# Fitting a minibinder to a bacterial STAS domain-containing protein

A site that mixes charged and nonpolar groups poses an awkward chemical problem. Its carboxylates give up water reluctantly and need polar partners in return, while its hydrocarbon side chains call for a close match of shape. This bacterial STAS domain-containing protein presents both kinds of surface, on an acidic loop and on nearby helices.

Target sequence: MLNVIKEQKDAALLVRLVGSIEEGVQFEQLLGNVPAELIVNCKEVPRINSVGVKAWIRYFQSLQTKGVRLRFVECSSAIIEQVNLISNFVPADSVESFFVPFACTKCKSELLGLYSSAAIKKLQGNVPAQTCPKCGGSAEFDDIPEEYFGFLTR

Starting minibinder, 76 residues: GRLREAERAEEERRKALWLRHIGRVLRDYLFRERFKGEAGQAELRAVIARLAKLTPAEVKAVYERVMAAMREHIAQ

Folding the sequences together gives this model.
């Protein structure tokens, strides 16, 4: 079930999407009137299924057609997966920040790091290892860099 | 040698990641009804277990076909 928390930010609307995007999602009803600039925080979207993806594309493409400037921030890995798989899931260059998954090589704990798209571009996808907060070991990037970061080169 | 071990370890790491993505796409996109519930999840685990017996190159090929099928599914 998806909930939306809205916050007016100057001339933009910030919406925080909370929960899974799946059957029954009604983005128009959840977001209401949308101004010329919309900032979509996807930090708390753990999952999106095929029905949710179709609803997402239909809705955000309709906003783009109306001239709404879309900015996606703090995107979960579930959202980044769709950005990589579907060329028109979001407008080009509209993902400003997203989570990068790491797994500790020693204790196998999973952790997330938040990065701007600009920072990952500067690193050329070479995200440095992190210190595991549970055991002090090395946590390394836990996906395939040419796939997870692929959207940044288009 | 150390280079061979590192290369095999990277191949096995990528294979595990491809299997994880295959499972997610089968469950969430291509065969949602089939893999619902406890029995469906057990069937999905069995499918992934069979794929895990393949080489990394073979798993990559399956992964690429599954991703292509996912893109076609969404385009409908």

Helix 1 of the binder runs past the target's D142, D143 and I144 toward its N49 and S50, while helix 3 covers the target's L85 and I86. All structures and binding outcomes here are computed, not measured. Each variant makes one substitution in the running best, which is initially the starting design.

## 1. D28V

Once D28V is introduced, the binder is predicted to hold the target far more loosely. D28, in helix 1, only grazes the target's R47, N49 and S50. Valine may suit these polar surroundings poorly, but the variant cannot be placed reliably on the target, so the cause is uncertain. The starting design stands.

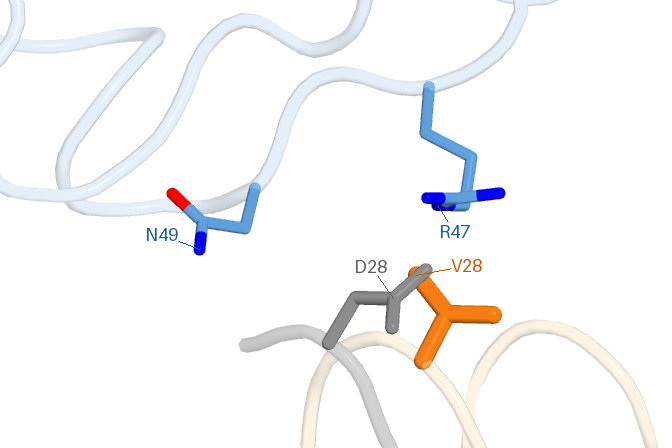
D28V beside target R47 and N49, with the old side chain gray, the new one orange and target residues blue. Throughout, dashed lines are the polar contacts of just the one model drawn; the text goes by what most predictions agree on, which may be fewer bonds.

## 2. L17I

In silico, L17I should raise affinity greatly. Either isomer at this helix 1 position rests against the target's D143 and I144, but contacts appear elsewhere: binder R20 forms a salt bridge with target D143, and binder D28 and R32 settle against target N49. Branching closer to the backbone may seat the helix better. L17I is carried forward.

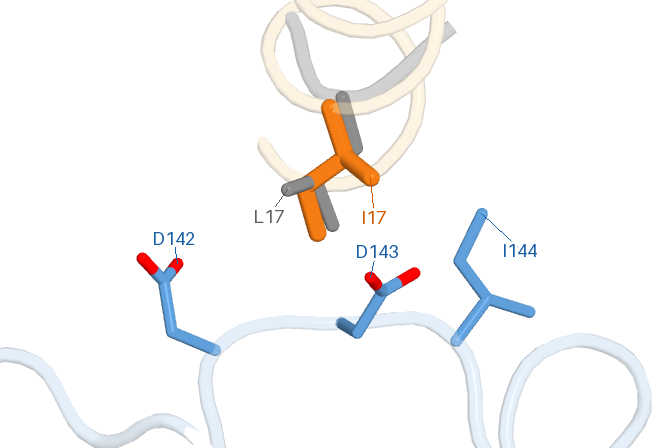
L17I with target D142, D143 and I144.

## 3. W18R

In the W18R variant, modelled binding is about as strong as in the running best. Arginine preserves this helix 1 position's contact with target I144 and adds a salt bridge to target E147. Binder R20 meanwhile loses its bridge to target D143, which may cancel the gain. W18 stays.

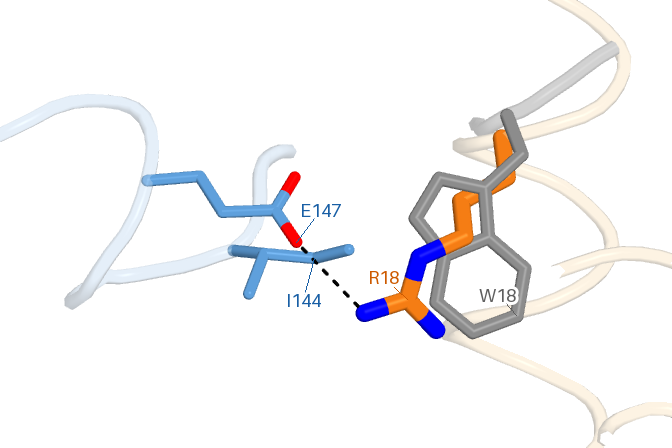
W18R with target I144 and E147.

## 4. R71L

With R71L in place, the binder is expected to bind much as before. R71, in helix 3, brushes the target's L85, and leucine makes similarly glancing contact with L85 and I86. Matching nonpolar chemistry seems to offer little when the surfaces scarcely meet. R71 is retained.

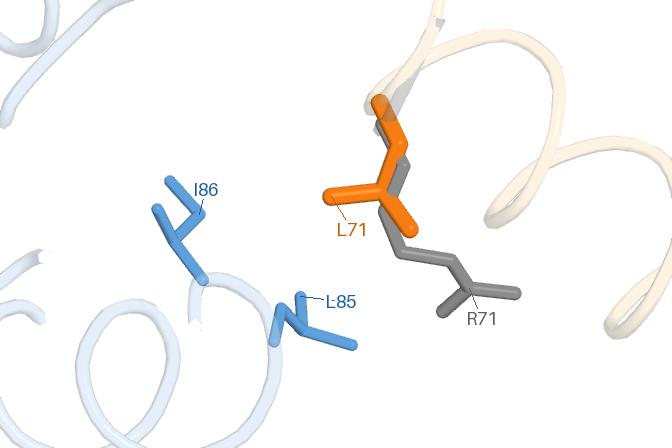
R71L with target L85 and I86.

## 5. R32P

In silico, R32P should leave affinity about the same. From the loop after helix 1, R32 forms a salt bridge with the target's E23, lies against N49 and hydrogen-bonds to S50. Proline has no lasting contact. Those polar bonds may be worth little in competition with water, or new packing by binder Y29 and M70 may compensate. R32 stays.

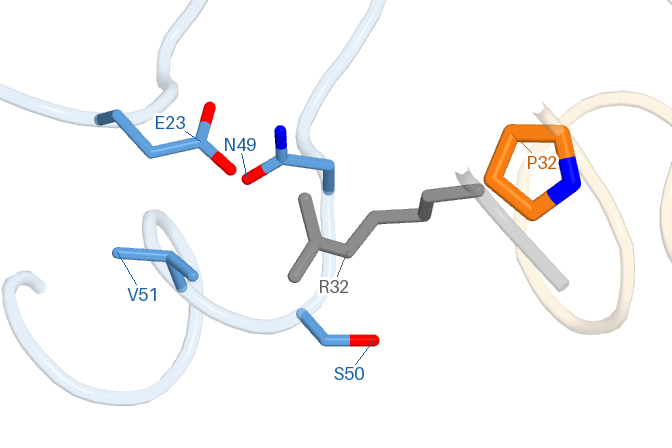
R32P with target E23, N49, S50 and V51.

## 6. I17W

In the I17W variant, predicted binding is far weaker than in the running best. Tryptophan hydrogen-bonds to the target's D143 and touches I144 and E147, but its neighbours suffer. Binder W18 leaves target I144, and binder R20 and H21 lose hydrogen bonds to the target's D142 backbone and D143, respectively. The large ring probably displaces them, and I17 is kept.

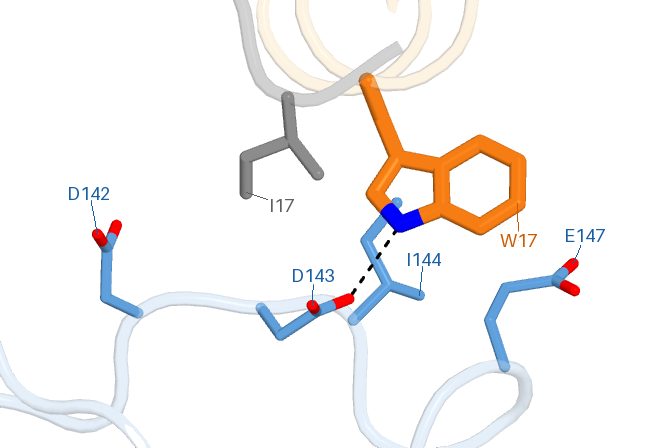
I17W with target D142, D143, I144 and E147.

## 7. M70W

Once M70W is made, the binder is predicted to hold the target about as tightly as before. Methionine in helix 3 rests on the target's L85; tryptophan also reaches S50 and V53 and hydrogen-bonds to Q82. The wider footprint may be offset in helix 1, where binder R20, R24 and D28 all give up contacts. The substitution is set aside.

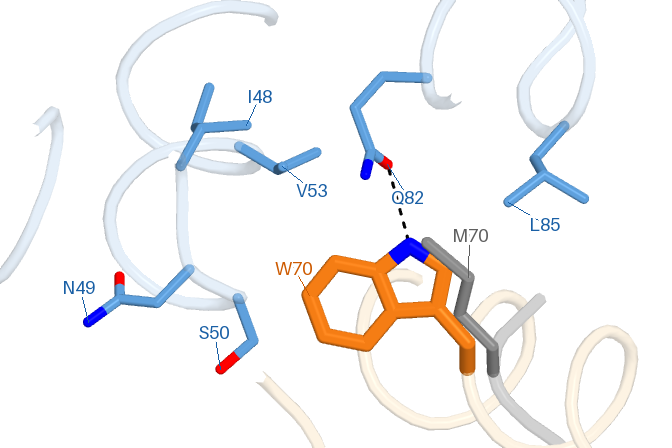
M70W with target residues including S50, V53, Q82 and L85.

## 8. R13Y

In silico, R13Y should lower affinity sharply. R13, in helix 1, hydrogen-bonds to the backbone of target D143. Tyrosine does so too, and adds bonds to the target's D142 and F141 backbone, so the contacts do not explain the decline. Loss of positive charge beside an acidic loop is a plausible cause. R13 remains.

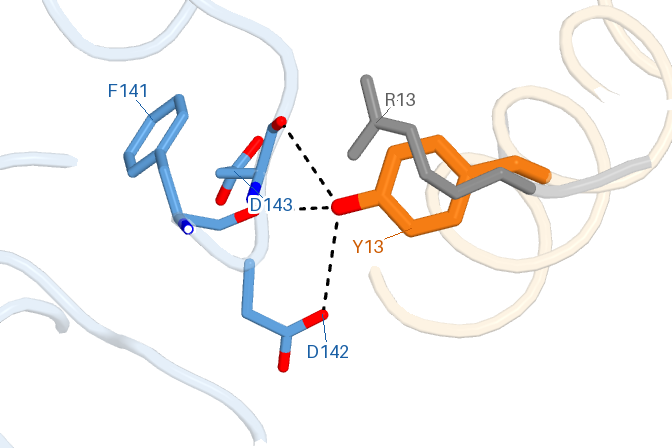
R13Y with target F141, D142 and D143.

## 9. I17R

In the I17R variant, computed binding is much weaker than in the running best. Arginine gains a salt bridge with target D142 but abandons target I144. Binder R14 also leaves I144, and binder R13 loses its bond to the target's D143 backbone. An ion pair apparently cannot replace the nonpolar fit here, so I17 stays.

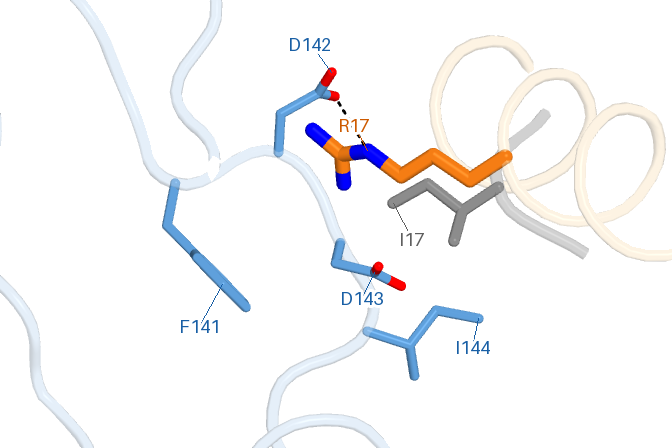
I17R with target F141, D142, D143 and I144.

## 10. Y63I

With Y63I in place, the binder is expected to bind about as well as before. Tyrosine in helix 3 lies against target E147 and hydrogen-bonds to it, whereas isoleucine finds no stable partner. The interaction therefore appears dispensable. The running best is unchanged.

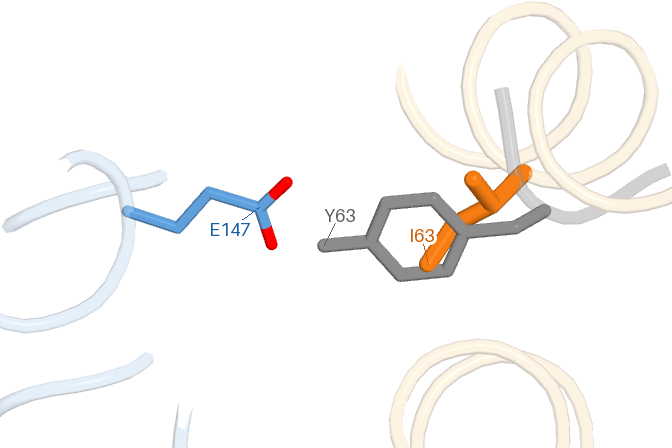
Y63I with target E147.

## 11. R13I

In silico, R13I should reduce affinity greatly. Isoleucine loses the hydrogen bond to the target's D143 backbone and makes no persistent contact of its own. With neither a charge nor a side-chain donor, it seems to offer this stretch of loop little. R13 is kept.

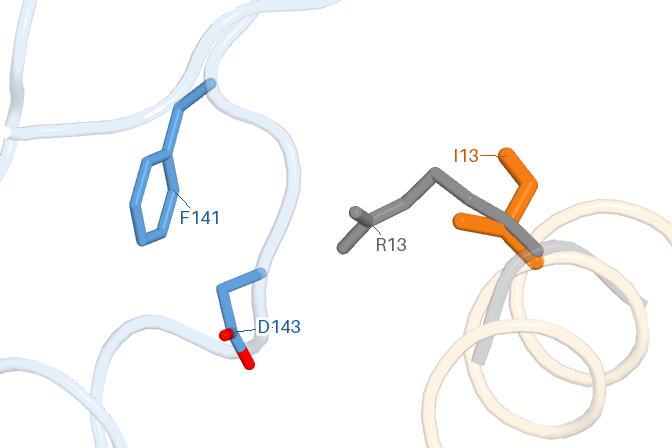
R13I with target F141 and D143.

## 12. D28Q

In the D28Q variant, predicted binding roughly matches the running best. Aspartate touches target N49 and shares a main-chain hydrogen bond with target S50; glutamine maintains neither. New helix 3 contacts, including binder M70 against target E81, may make up the difference. D28 stays, although its charge seems inessential.

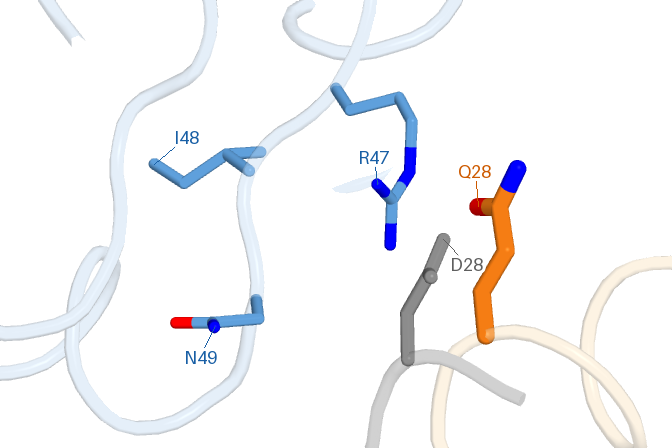
D28Q with target R47, I48 and N49.

## 13. R24L

Once R24L is introduced, the binder is predicted to bind more loosely. R24, in helix 1, lies along target E81 and forms a salt bridge with it. The shorter, neutral leucine hardly reaches that glutamate, which suggests that the ion pair matters. R24 is retained.

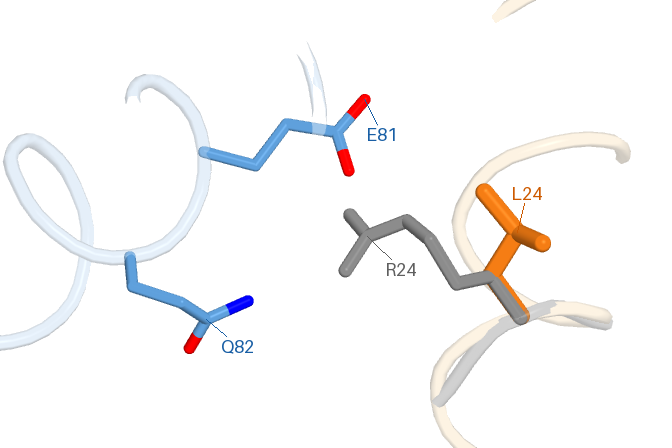
R24L with target E81 and Q82.

## 14. R20K

In silico, R20K should lower affinity. From helix 1, R20 bridges the target's D142 and D143 and hydrogen-bonds to the D142 backbone. Lysine keeps only the D142 salt bridge, and binder R24 and D28 lose contacts too. Since the charge is unchanged, arginine's advantage probably lies in its broad guanidinium group, which can serve several acceptors at once. R20 stays.

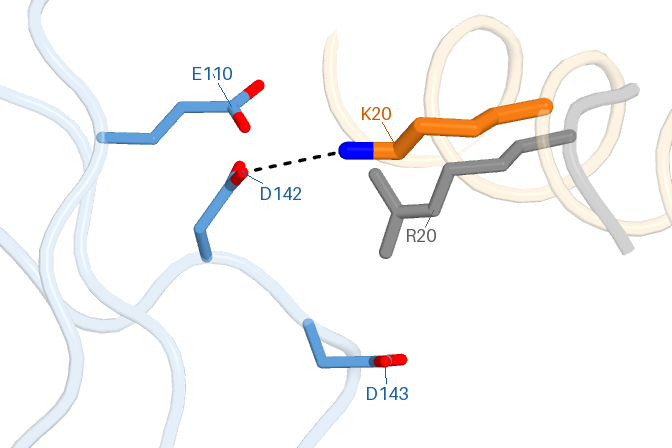
R20K with target E110, D142 and D143.

## 15. I17P

In the I17P variant, modelled binding is weaker than in the running best. Proline touches target D143 but no longer I144. Binder R13 loses its hydrogen bond, and binder R14 parts from the target's I144 and E146. Lacking an amide hydrogen, proline may distort this part of helix 1. I17 remains.

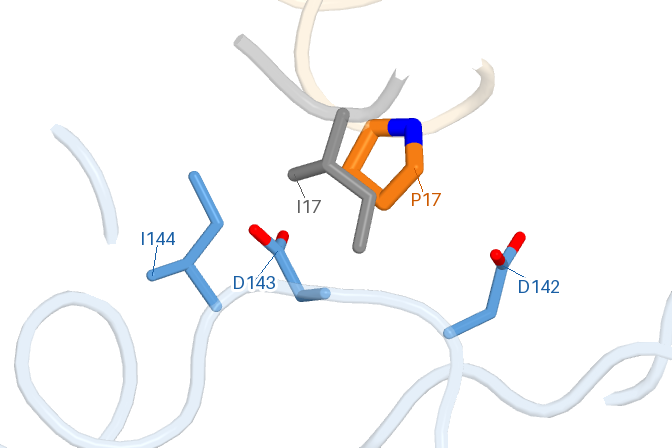
I17P with target D142, D143 and I144.

## 16. R13G

With R13G in place, the binder is expected to hold the target less tightly. Removing the side chain removes the bond to the target's D143 backbone. Glycine, tyrosine and isoleucine all lack arginine's charge, a likely common cause, though it is unclear why glycine costs less. R13 is kept.

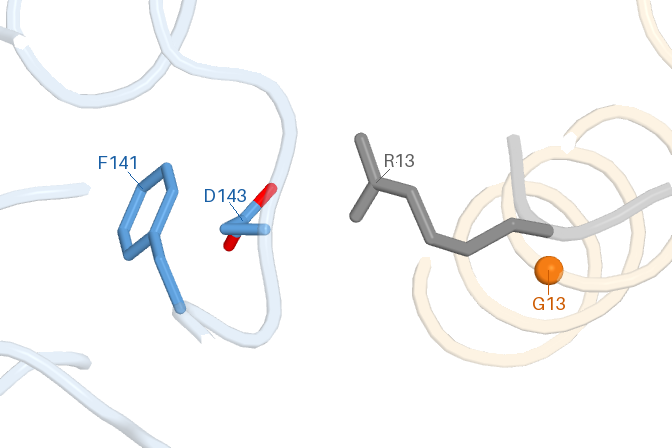
R13G with target F141 and D143.

## 17. M70A

In silico, M70A should raise affinity by a large margin. Alanine still touches target L85, while binder Y29 shifts its packing from the target's N49 and V53 to Q82 and L85. Binder R27 also comes against target R47. The small side chain plausibly makes room for Y29 to settle on the target helix. M70A joins L17I in the running best.

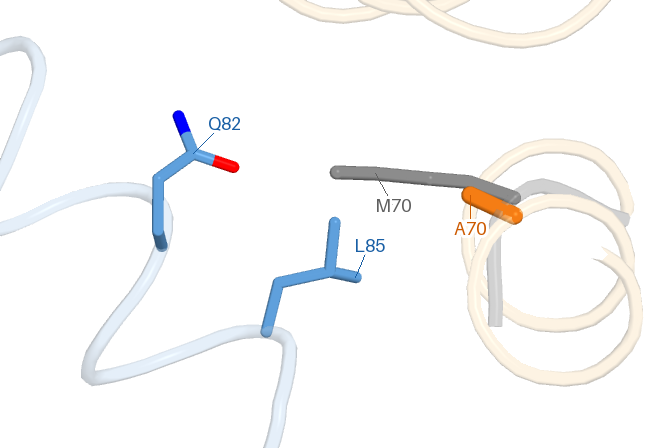
M70A with target Q82 and L85.

## 18. A70R

In the A70R variant, predicted binding is weaker than in the running best. Arginine keeps contact with target L85 and adds a hydrogen bond to target Q82. However, binder Y29 returns to the target's N49 and V53, binder W18 loses a hydrogen bond to target E147, and binder H21 and R24 lose packing against target E81. Renewed bulk seems to disturb the fit, so A70 stays.

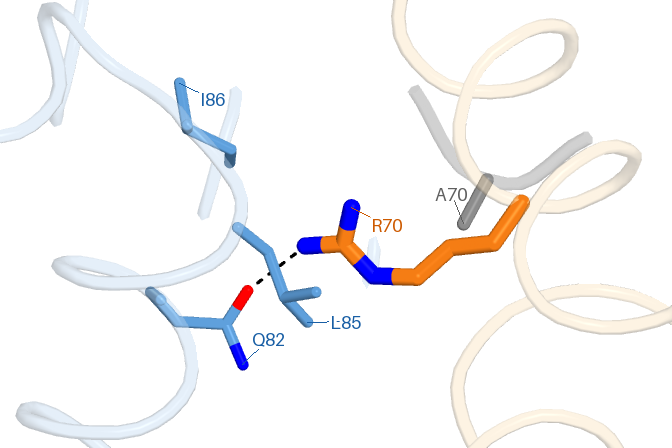
A70R with target Q82, L85 and I86.

## What the target asks of a binder

The best design overall is L17I/M70A, predicted to bind far more tightly than the start, with a confidently modelled interface.

Final sequence: GRLREAERAEEERRKAIWLRHIGRVLRDYLFRERFKGEAGQAELRAVIARLAKLTPAEVKAVYERVMAAAREHIAQ

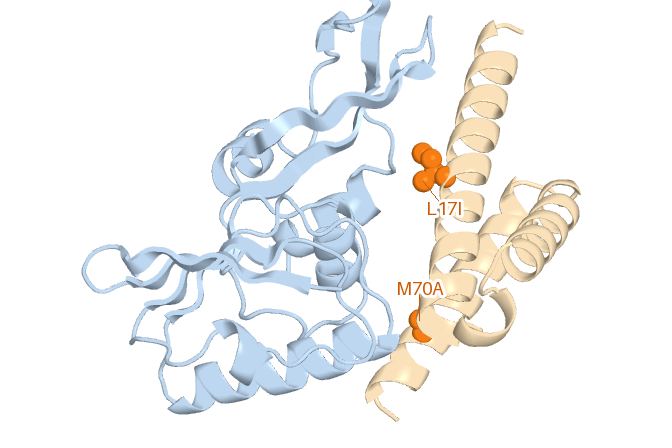
The whole final complex, with the target pale blue, the binder pale orange and the side chains changed by L17I/M70A as orange spheres.

The predictions favor arginine at binder positions 13 and 20, facing the target's D142–D143 loop, and at 24, facing target E81. They favor isoleucine at 17, against target D143 and I144, and alanine at 70, which appears to leave binder Y29 room beside target Q82 and L85. Binder R14, H21, M67 and I74 also line the interface, but their contributions are untested. Positions 18, 32, 63 and 71 tolerate the replacement tried at each, and 28 accepts glutamine.

The changes to avoid, by the same predictions, are neutral residues at 13 or 24, lysine at 20, valine at 28, large side chains at 70, and leucine, tryptophan, arginine or proline at 17. Across this site, the models favor a side chain that lets its neighbours fit over one that merely adds contacts of its own.